Designing a nanobody against a NifB/NifX family protein

An exposed strand offers backbone hydrogen bonds, but a binder that uses them must also accommodate the side chains on either side. At this site on a NifB/NifX family molybdenum-iron cluster-binding protein from Fundidesulfovibrio, a strand, a loop and a helix place hydrophobic side chains close to acidic and polar ones. The binder has to cover the former without leaving the latter short of partners.

Target sequence: MRSKRVLIPLYRDEVAPRFDLASAALVAVVTPGEEAIPTTDFLLPQPSAEGVCDLVLQKDVDVVICGAIEEEYYHYLRWKRVEVLDNVAAPARVALERFAKGALRAGDILFAKGGSDAR

Starting nanobody (VHH): DVQLVESGGGLVNPGGSLRLSCAASGRTSSVNVVGWFRQAPGKEREFVVAIAGDRILNDAVSLEGRFTISRDNAKNTVYLQINSLRPEDTAVYYCASAQFVSVDDYGDPSSYEYWGQGTLVTVSS

A model of the two together, with the target as the first chain:
């Protein structure tokens, strides 16, 4: 079974609304059939799209889950064979859990008023 | 490759000050995070302080206010200002670099890819 490495640019505990303005990113290892999703948070002390892209390549990331991303960087990641699920608005852990279940789609808006809810 | 060279160590009286320098050369675009560590005789290497971009990363030791880190990007050099030196500050001081560190691991020597050879600080008793 092949694990997937997932990167989520962060704003606090949420998927960063802007790919280029995140000051941190998590990297998760999602393994089919495993409940636990180990994650590591990395610092992006100079927020930039270039910095996020560098981290994606350095950590051999397979999938990016992000908010808004400029077309140039979307195409760059795709050219590097990285899947991009963009325009996601959600708590980062919720987005990650839905990705692990195969249920996350680009453009998903996942906010709950007292529990988990899907679009 | 990255090379790091520390300088500024020496013998100093208690209460004195020193400024250590860490000059980076080679592939300096990968020198995003610079940390200072120290190792006293017979002790493990201890984290002092780090800087990531312009963001200072510290713990309770550096929060005593005696250790100040700064960066000069034009010179690819990071400085460690040590004030009010005490005999227990006697150690070899190392700088280390990495492109990225985690929020939980920046004080761990294993998070750093390149290391200088160290500069000796001796505080007379």
């Amino acid at each position: 079974m092949r694990s997937k490495r997932v990167l989520i640019p962060l704003y606090r505990d949420e998927v960063a609304p802007r790919f280029d303005l995140a000051s941190a990113a998590l990297v998760a290892v999602v393994t089919p059939g495993e409940e636990a999703i180990p994650t590591t948070d990395f610092l992006l002390p100079q927020p930039s799209a270039e910095g996020v892209c560098d981290l994606v390549l350095q950590k051999d990331v397979d999938v990016v889950i992000c908010g808004a991303i400029e077309e140039e960087y979307y195409h760059y990641l795709r050219w590097k064979r990285v899947e991009v699920l963009d325009n996601v608005a959600a708590p980062a852990r919720v987005a990650l859990e839905r990705f692990a279940k195969g249920a996350l789609r680009a453009g998903d808006i996942l906010f709950a008023k007292g529990g988990s809810d899907a679009r | 490759d990255v090379q790091l060279v520390e300088s500024g160590g020496g013998l100093v009286n208690p209460g004195g000050s020193l400024r250590l320098s860490c000059a980076a050369s080679g592939r300096t675009s990968s020198v995003n995070v610079v940390g200072w560590f120290r190792q006293a005789p017979g002790k493990e290497r201890e984290f002092v302080v780090a800087i990531a971009g312009d963001r200072i990363l510290n713990d309770a030791v550096s929060l005593e206010g005696r250790f100040t880190i700064s960066r000069d990007n034009a010179k690819n050099t990071v400085y460690l200002q040590i004030n009010s030196l005490r005999p227990e500050d006697t150690a070899v001081y190392y700088c280390a670099s990495a492109q990225f560190v985690s929020v939980d691991d920046y004080g761990d020597p294993s998070s750093y890819e390149y290391w200088g050879q160290g500069t000796l600080v001796t505080v007379s008793s």

All structures and outcomes here come from computational prediction, and none is measured. Residues are numbered sequentially along each chain, without an antibody numbering scheme, and substitutions always refer to the binder.

In the starting design, V101 and V103 of the binder's CDR3 loop form backbone hydrogen bonds with target L43 and D41, respectively. Binder F100 lies against D54, L55 and Q58 of the target helix, and binder Q99 hydrogen-bonds to that same Q58. From CDR2, A52 touches target P45 and L57 touches target L43. This design is the first running best.

1. The first variant combines N32→Y, V103→F and S110→E, and is predicted to impair binding severely. Of the original residues, only V103 makes steady contact, resting its side chain on target D41 and L43. A rigid phenyl ring may fit poorly beside the paired backbones, but the variant has no reliable binding geometry in which to check this.

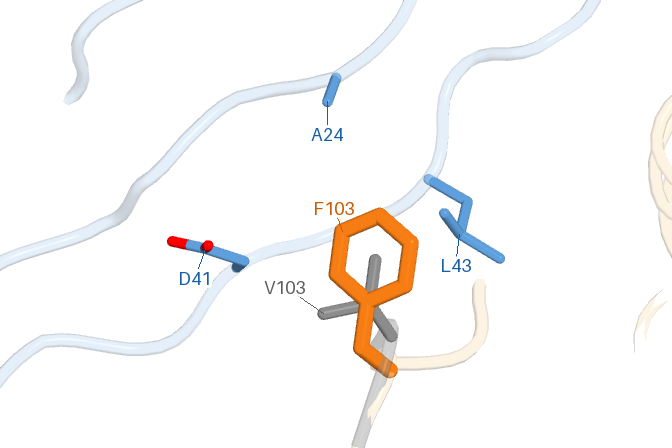
V103→F near target A24, D41 and L43, with the old side chain in gray, the new one in orange and target residues in blue. Dashes in these pictures mark polar contacts in a single prediction; only those that persist from model to model count as bonds in the text.

2. With L57→K and F100→S, predicted binding is greatly reduced. A charged side chain replaces the leucine on target L43, and a small polar one replaces the ring on the target helix. Lost hydrophobic contact is a plausible cause, although the binder can no longer be placed with confidence.

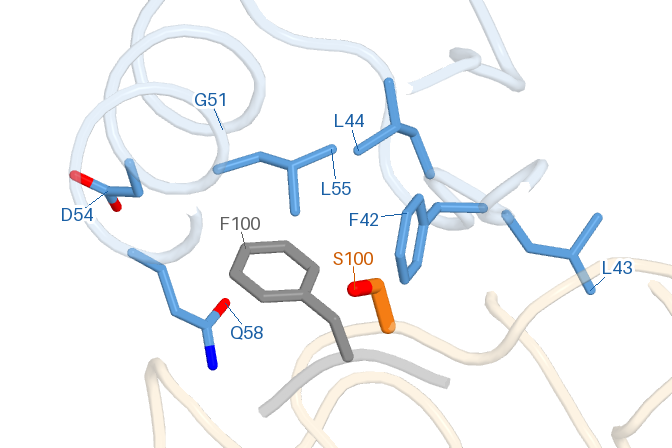
F100→S with target F42, L44, D54, L55 and Q58.

3. The predicted effect of A52→M, V101→M and S102→F is strongly negative. Beforehand, A52 meets target P45, V101 pairs with target L43, and S102 only grazes the target strand. All three side chains grow, which may crowd the interface, but no dependable complex emerges to show where.

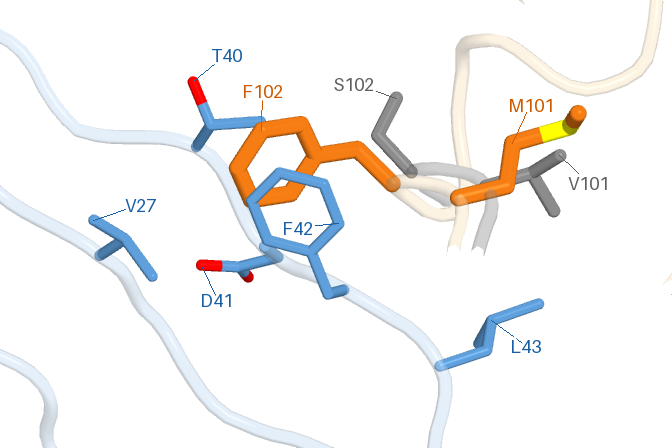
S102→F and V101→M, overlaid on the earlier design's pose, beside target T40, D41, F42 and L43.

4. Together, D54→P, F100→G and V101→Q are predicted to impair binding greatly. The binder's D54, in CDR2, has no steady contact, though proline could reshape its loop. Glycine removes the ring from the target helix and adds flexibility next to the strand pairing. Either could matter, and the new arrangement is uncertain.

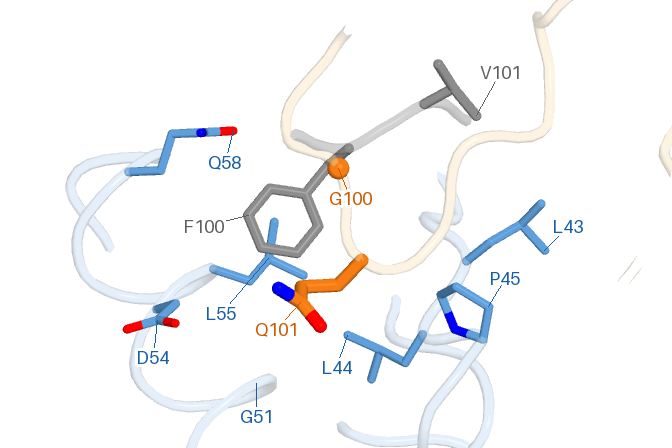
F100→G and V101→Q, overlaid on the earlier design's pose, near target L43, D54, L55 and Q58.

5. Predicted binding falls sharply with A52→G, R55→F, L57→Y and F100→M. The CDR2 substitutions alter the surface facing target L43 and P45, while methionine puts a flexible chain in place of the flat ring on the helix. Without a trustworthy pose, their effects cannot be separated. The starting design remains the running best.

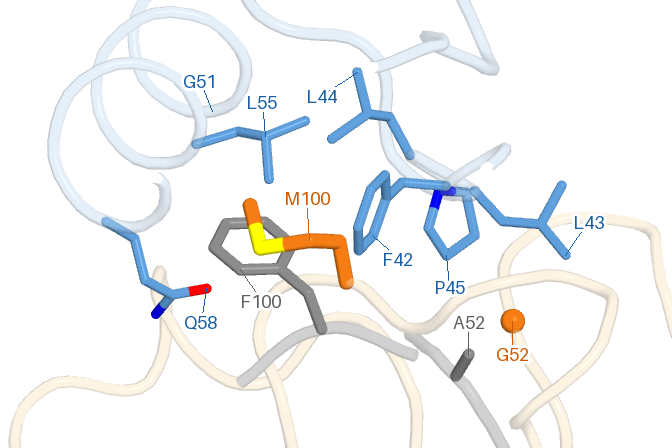
F100→M and A52→G with target F42, L44, P45, L55 and Q58.

6. The combination N32→Q, S102→D, V103→R and D105→N is predicted to improve binding. In CDR1, Q32 reaches target P45 and Q46 and hydrogen-bonds to the latter, where the shorter asparagine had no steady contact. R103 keeps valine's backbone bond and its contacts with target D41 and L43, and adds a salt bridge to D41. Arginine plausibly suits this spot because its hydrocarbon stem can lie on leucine while its charged tip meets aspartate. D102 now rests on target T40 and the V101 side chain on target L43, while position 105 stays out of contact. No single substitution can take the credit, and all four enter the running best.

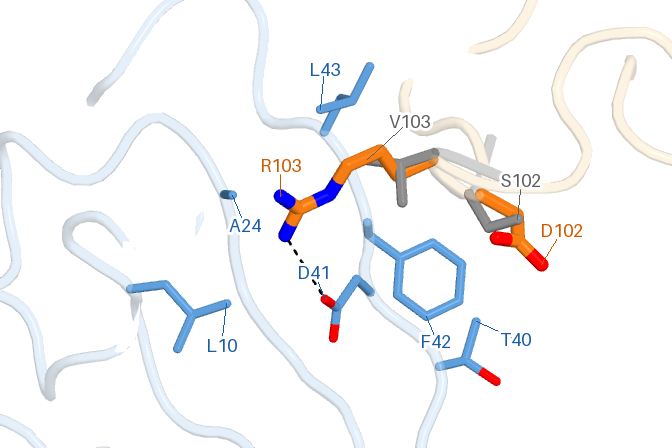
V103→R and S102→D beside target T40, D41, F42 and L43.

7. On its own, V101→M has a negative predicted effect. The backbone bond to target L43 survives, but the side-chain contact with that leucine is lost. Valine branches close to the backbone and favors an extended conformation, so it may support strand pairing better than methionine does. V101 stays.

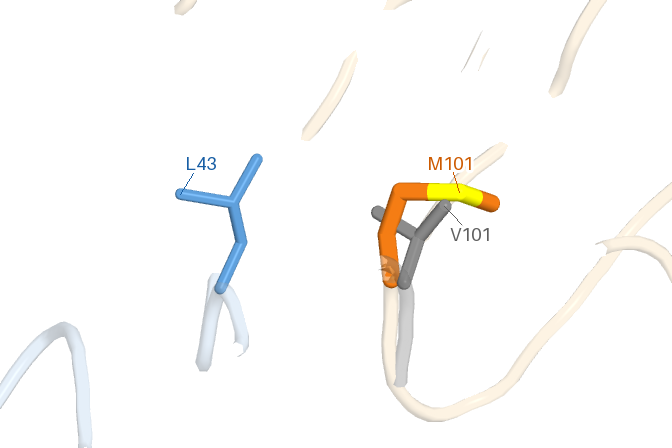
V101→M next to target L43.

8. G53→D, F100→N and D102→E are predicted to impair binding severely. In the running best, G53 skims target P45, D102 touches target T40, and F100 contacts target L44 as well as the helix. The variant has no settled placement, but a small polar amide seems a poor replacement for a ring lying against leucines.

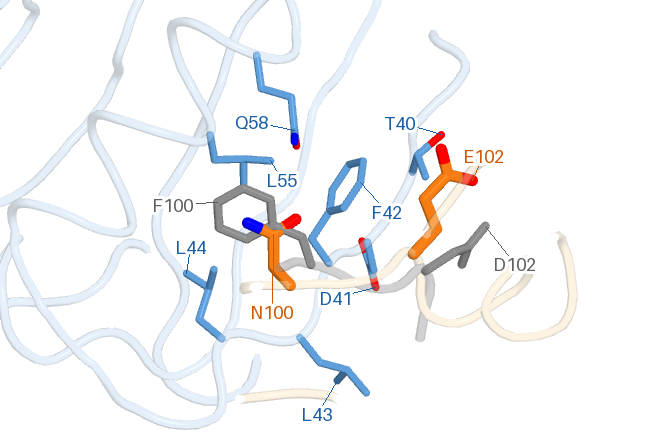
F100→N and D102→E with target T40, F42, L44, L55 and Q58.

9. After the single substitution R103→H, predicted binding is greatly reduced. Histidine retains the backbone bond and still touches target D41 and L43, but the salt bridge disappears. It is shorter than arginine and mostly neutral at physiological pH, which suggests that reach and positive charge matter here. The running best keeps R103.

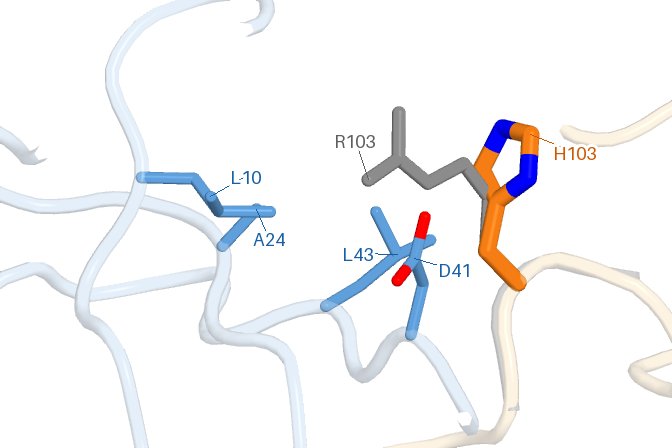
R103→H among target L10, A24, D41 and L43.

10. For A52→F, L57→T, F100→L and D102→I, the predicted effect is strongly negative. Each replaces a contacting residue, adding bulk opposite target P45, shortening the side chain on target L43, removing the ring from the helix and taking away a charge beside target T40. The resulting complex is too uncertain to show which matters most.

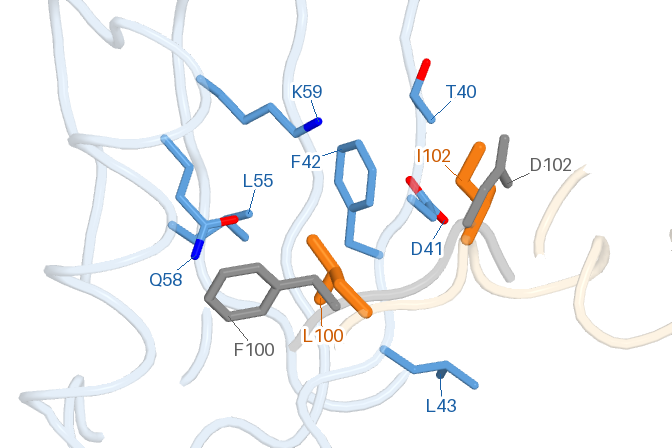
F100→L and D102→I near target T40, F42, L55 and Q58.

11. With G53→A and D108→P, predicted binding is improved. Alanine's methyl group rests on target P45, which glycine hardly reached, giving a small nonpolar contact with the proline ring. Position 108 has no steady target contact before or after, so any contribution is presumably indirect, perhaps through a stiffer CDR3. Both substitutions are carried forward.

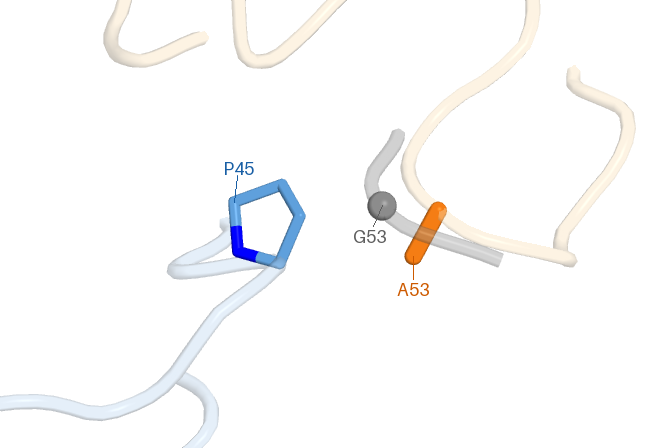
G53→A beside target P45.

12. A98→I alone is predicted to improve binding, and it joins the running best. Neither side chain makes steady contact with the target. Neighboring Q99 regains its hydrogen bond to target Q58, which had lapsed since the start, while V101 loses its side-chain contact with target L43. Isoleucine may adjust the base of CDR3, but the contacts do not fully explain the gain.

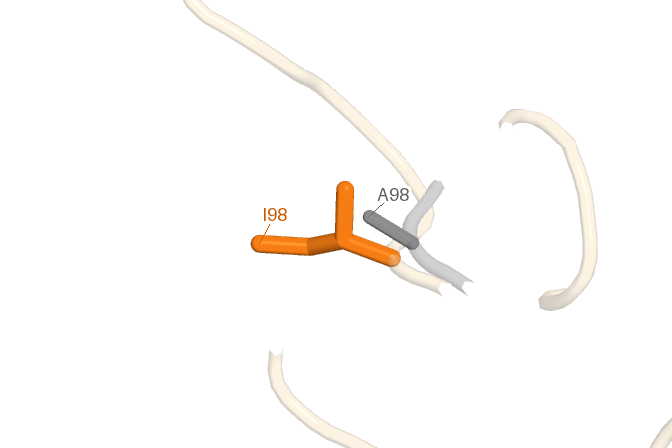
A98→I, with no target residue close enough to be drawn.

13. The predicted effect of A53→G, D104→Y and E113→D is positive. Binder D104 had held a negative charge near target D41, and tyrosine removes that likely repulsion while lying against the same residue. Restoring G53 gives up the closer contact with target P45, so that contact appears dispensable, and position 113 stays away from the interface. Y104 is the likeliest contributor, though it is not tested alone. All three substitutions pass into the running best.

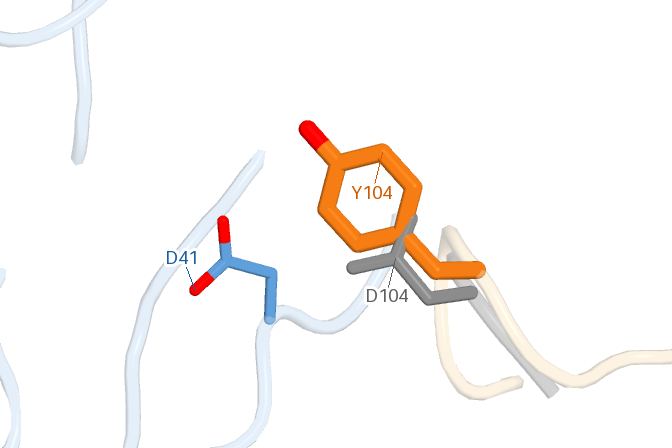
D104→Y next to target D41.

14. Predicted binding drops steeply with L57→Y, Q99→R, F100→H and R103→K. In the running best, Q99 hydrogen-bonds to target D54 and Q58, and F100 sits among target F42, L44, G51, D54, L55 and Q58. L57 and R103 both touch target L43, and R103 still pairs with target D41, now without the salt bridge. The variant yields no reliable pose. Histidine may be too polar for the phenylalanine site, but lysine at 103 cannot be judged amid so many changes.

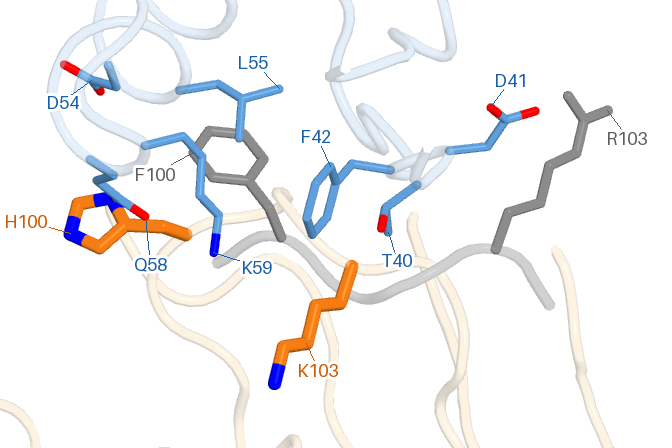
F100→H and R103→K, overlaid on the earlier design's pose, with target D41, F42, D54, L55 and Q58.

15. G53→R, R55→S, L57→A and F100→M are predicted to impair binding greatly. R55 and L57 both lie on target L43 in the running best, so shortening them probably uncovers it. Arginine also adds bulk near target P45, and the ring on the helix is lost again. These remain inferences, since the binder's position is unresolved.

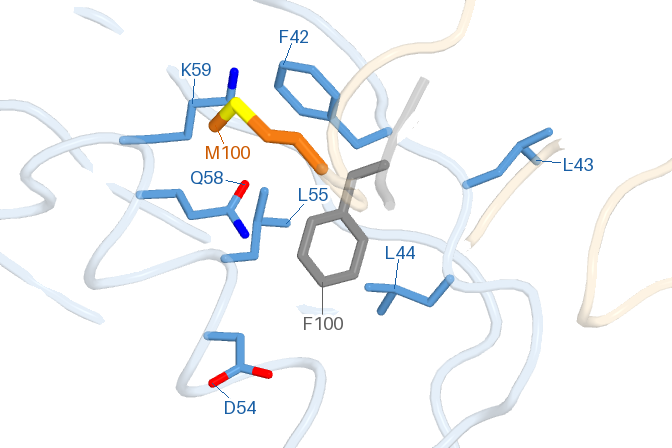
F100→M, overlaid on the earlier design's pose, near target F42, L44, D54, L55 and Q58.

16. F100→Y, V101→M and D102→S have a strongly negative predicted effect. Tyrosine keeps the ring but adds a hydroxyl that may lack room or a partner between the target strand and helix. However, M101 is already unfavorable alone, and serine changes the residue facing target T40. With no dependable structure, the loss cannot be assigned to tyrosine.

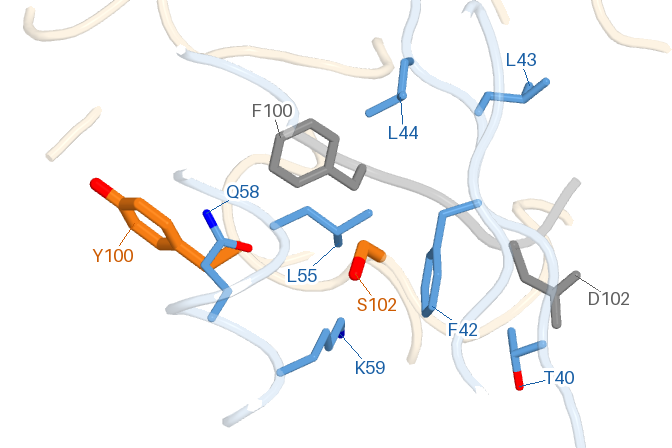
F100→Y and D102→S, overlaid on the earlier design's pose, beside target T40, F42, L44, L55 and Q58.

17. With G53→S and F100→L, predicted binding is greatly reduced. G53 only brushes target P45, and the position has accommodated alanine, so suspicion falls mainly on L100. Leucine is hydrophobic but may not span the surface from target F42 to the helix as the ring does. The geometry is uncertain, and serine may contribute too.

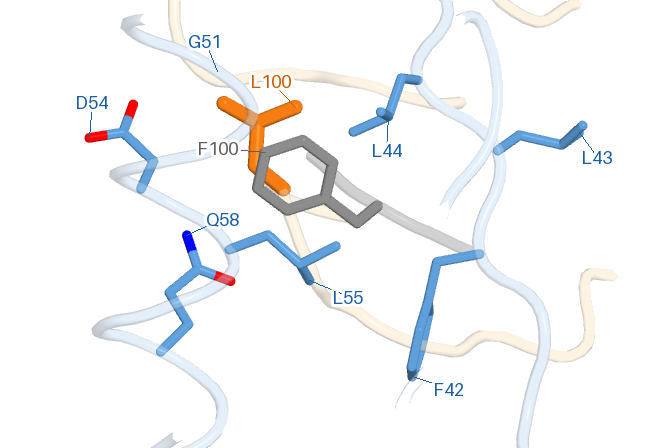
F100→L among target F42, L44, G51, D54, L55 and Q58.

The overall best is variant 13, with a confidently modelled interface and predicted binding greatly improved over the start. It carries N32→Q, A98→I, S102→D, V103→R, D104→Y, D105→N, D108→P and E113→D.

Final sequence: DVQLVESGGGLVNPGGSLRLSCAASGRTSSVQVVGWFRQAPGKEREFVVAIAGDRILNDAVSLEGRFTISRDNAKNTVYLQINSLRPEDTAVYYCASIQFVDRYNYGPPSSYDYWGQGTLVTVSS

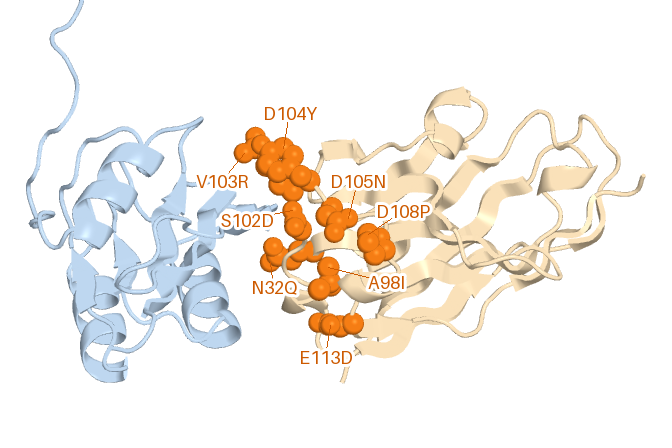
The final complex, with the target in pale blue, the binder in pale orange and side chains that differ from the start as orange spheres.

The predictions favor a binder whose CDR3 pairs with the target strand through the backbones of positions 101 and 103, while phenylalanine at 100 covers target F42, L44 and the adjoining helix. Single substitutions support valine over methionine at 101, arginine over histidine at 103, and isoleucine over alanine at 98, away from direct contact. The evidence for F100 is consistent but less direct, as every variant replacing it fares far worse and also carries other substitutions.

Around this core, the favored design places glutamines at 99 and 32, facing the target helix and loop, aspartate at 102 against target T40, and an uncharged tyrosine at 104 against target D41. Its CDR2 keeps small residues at 52 and 53 beside target P45, with R55 and L57 covering target L43. The predictions argue against giving up the phenyl ring at 100 and, more tentatively, against a negative charge at 104 or CDR2 changes that crowd target P45 or uncover target L43.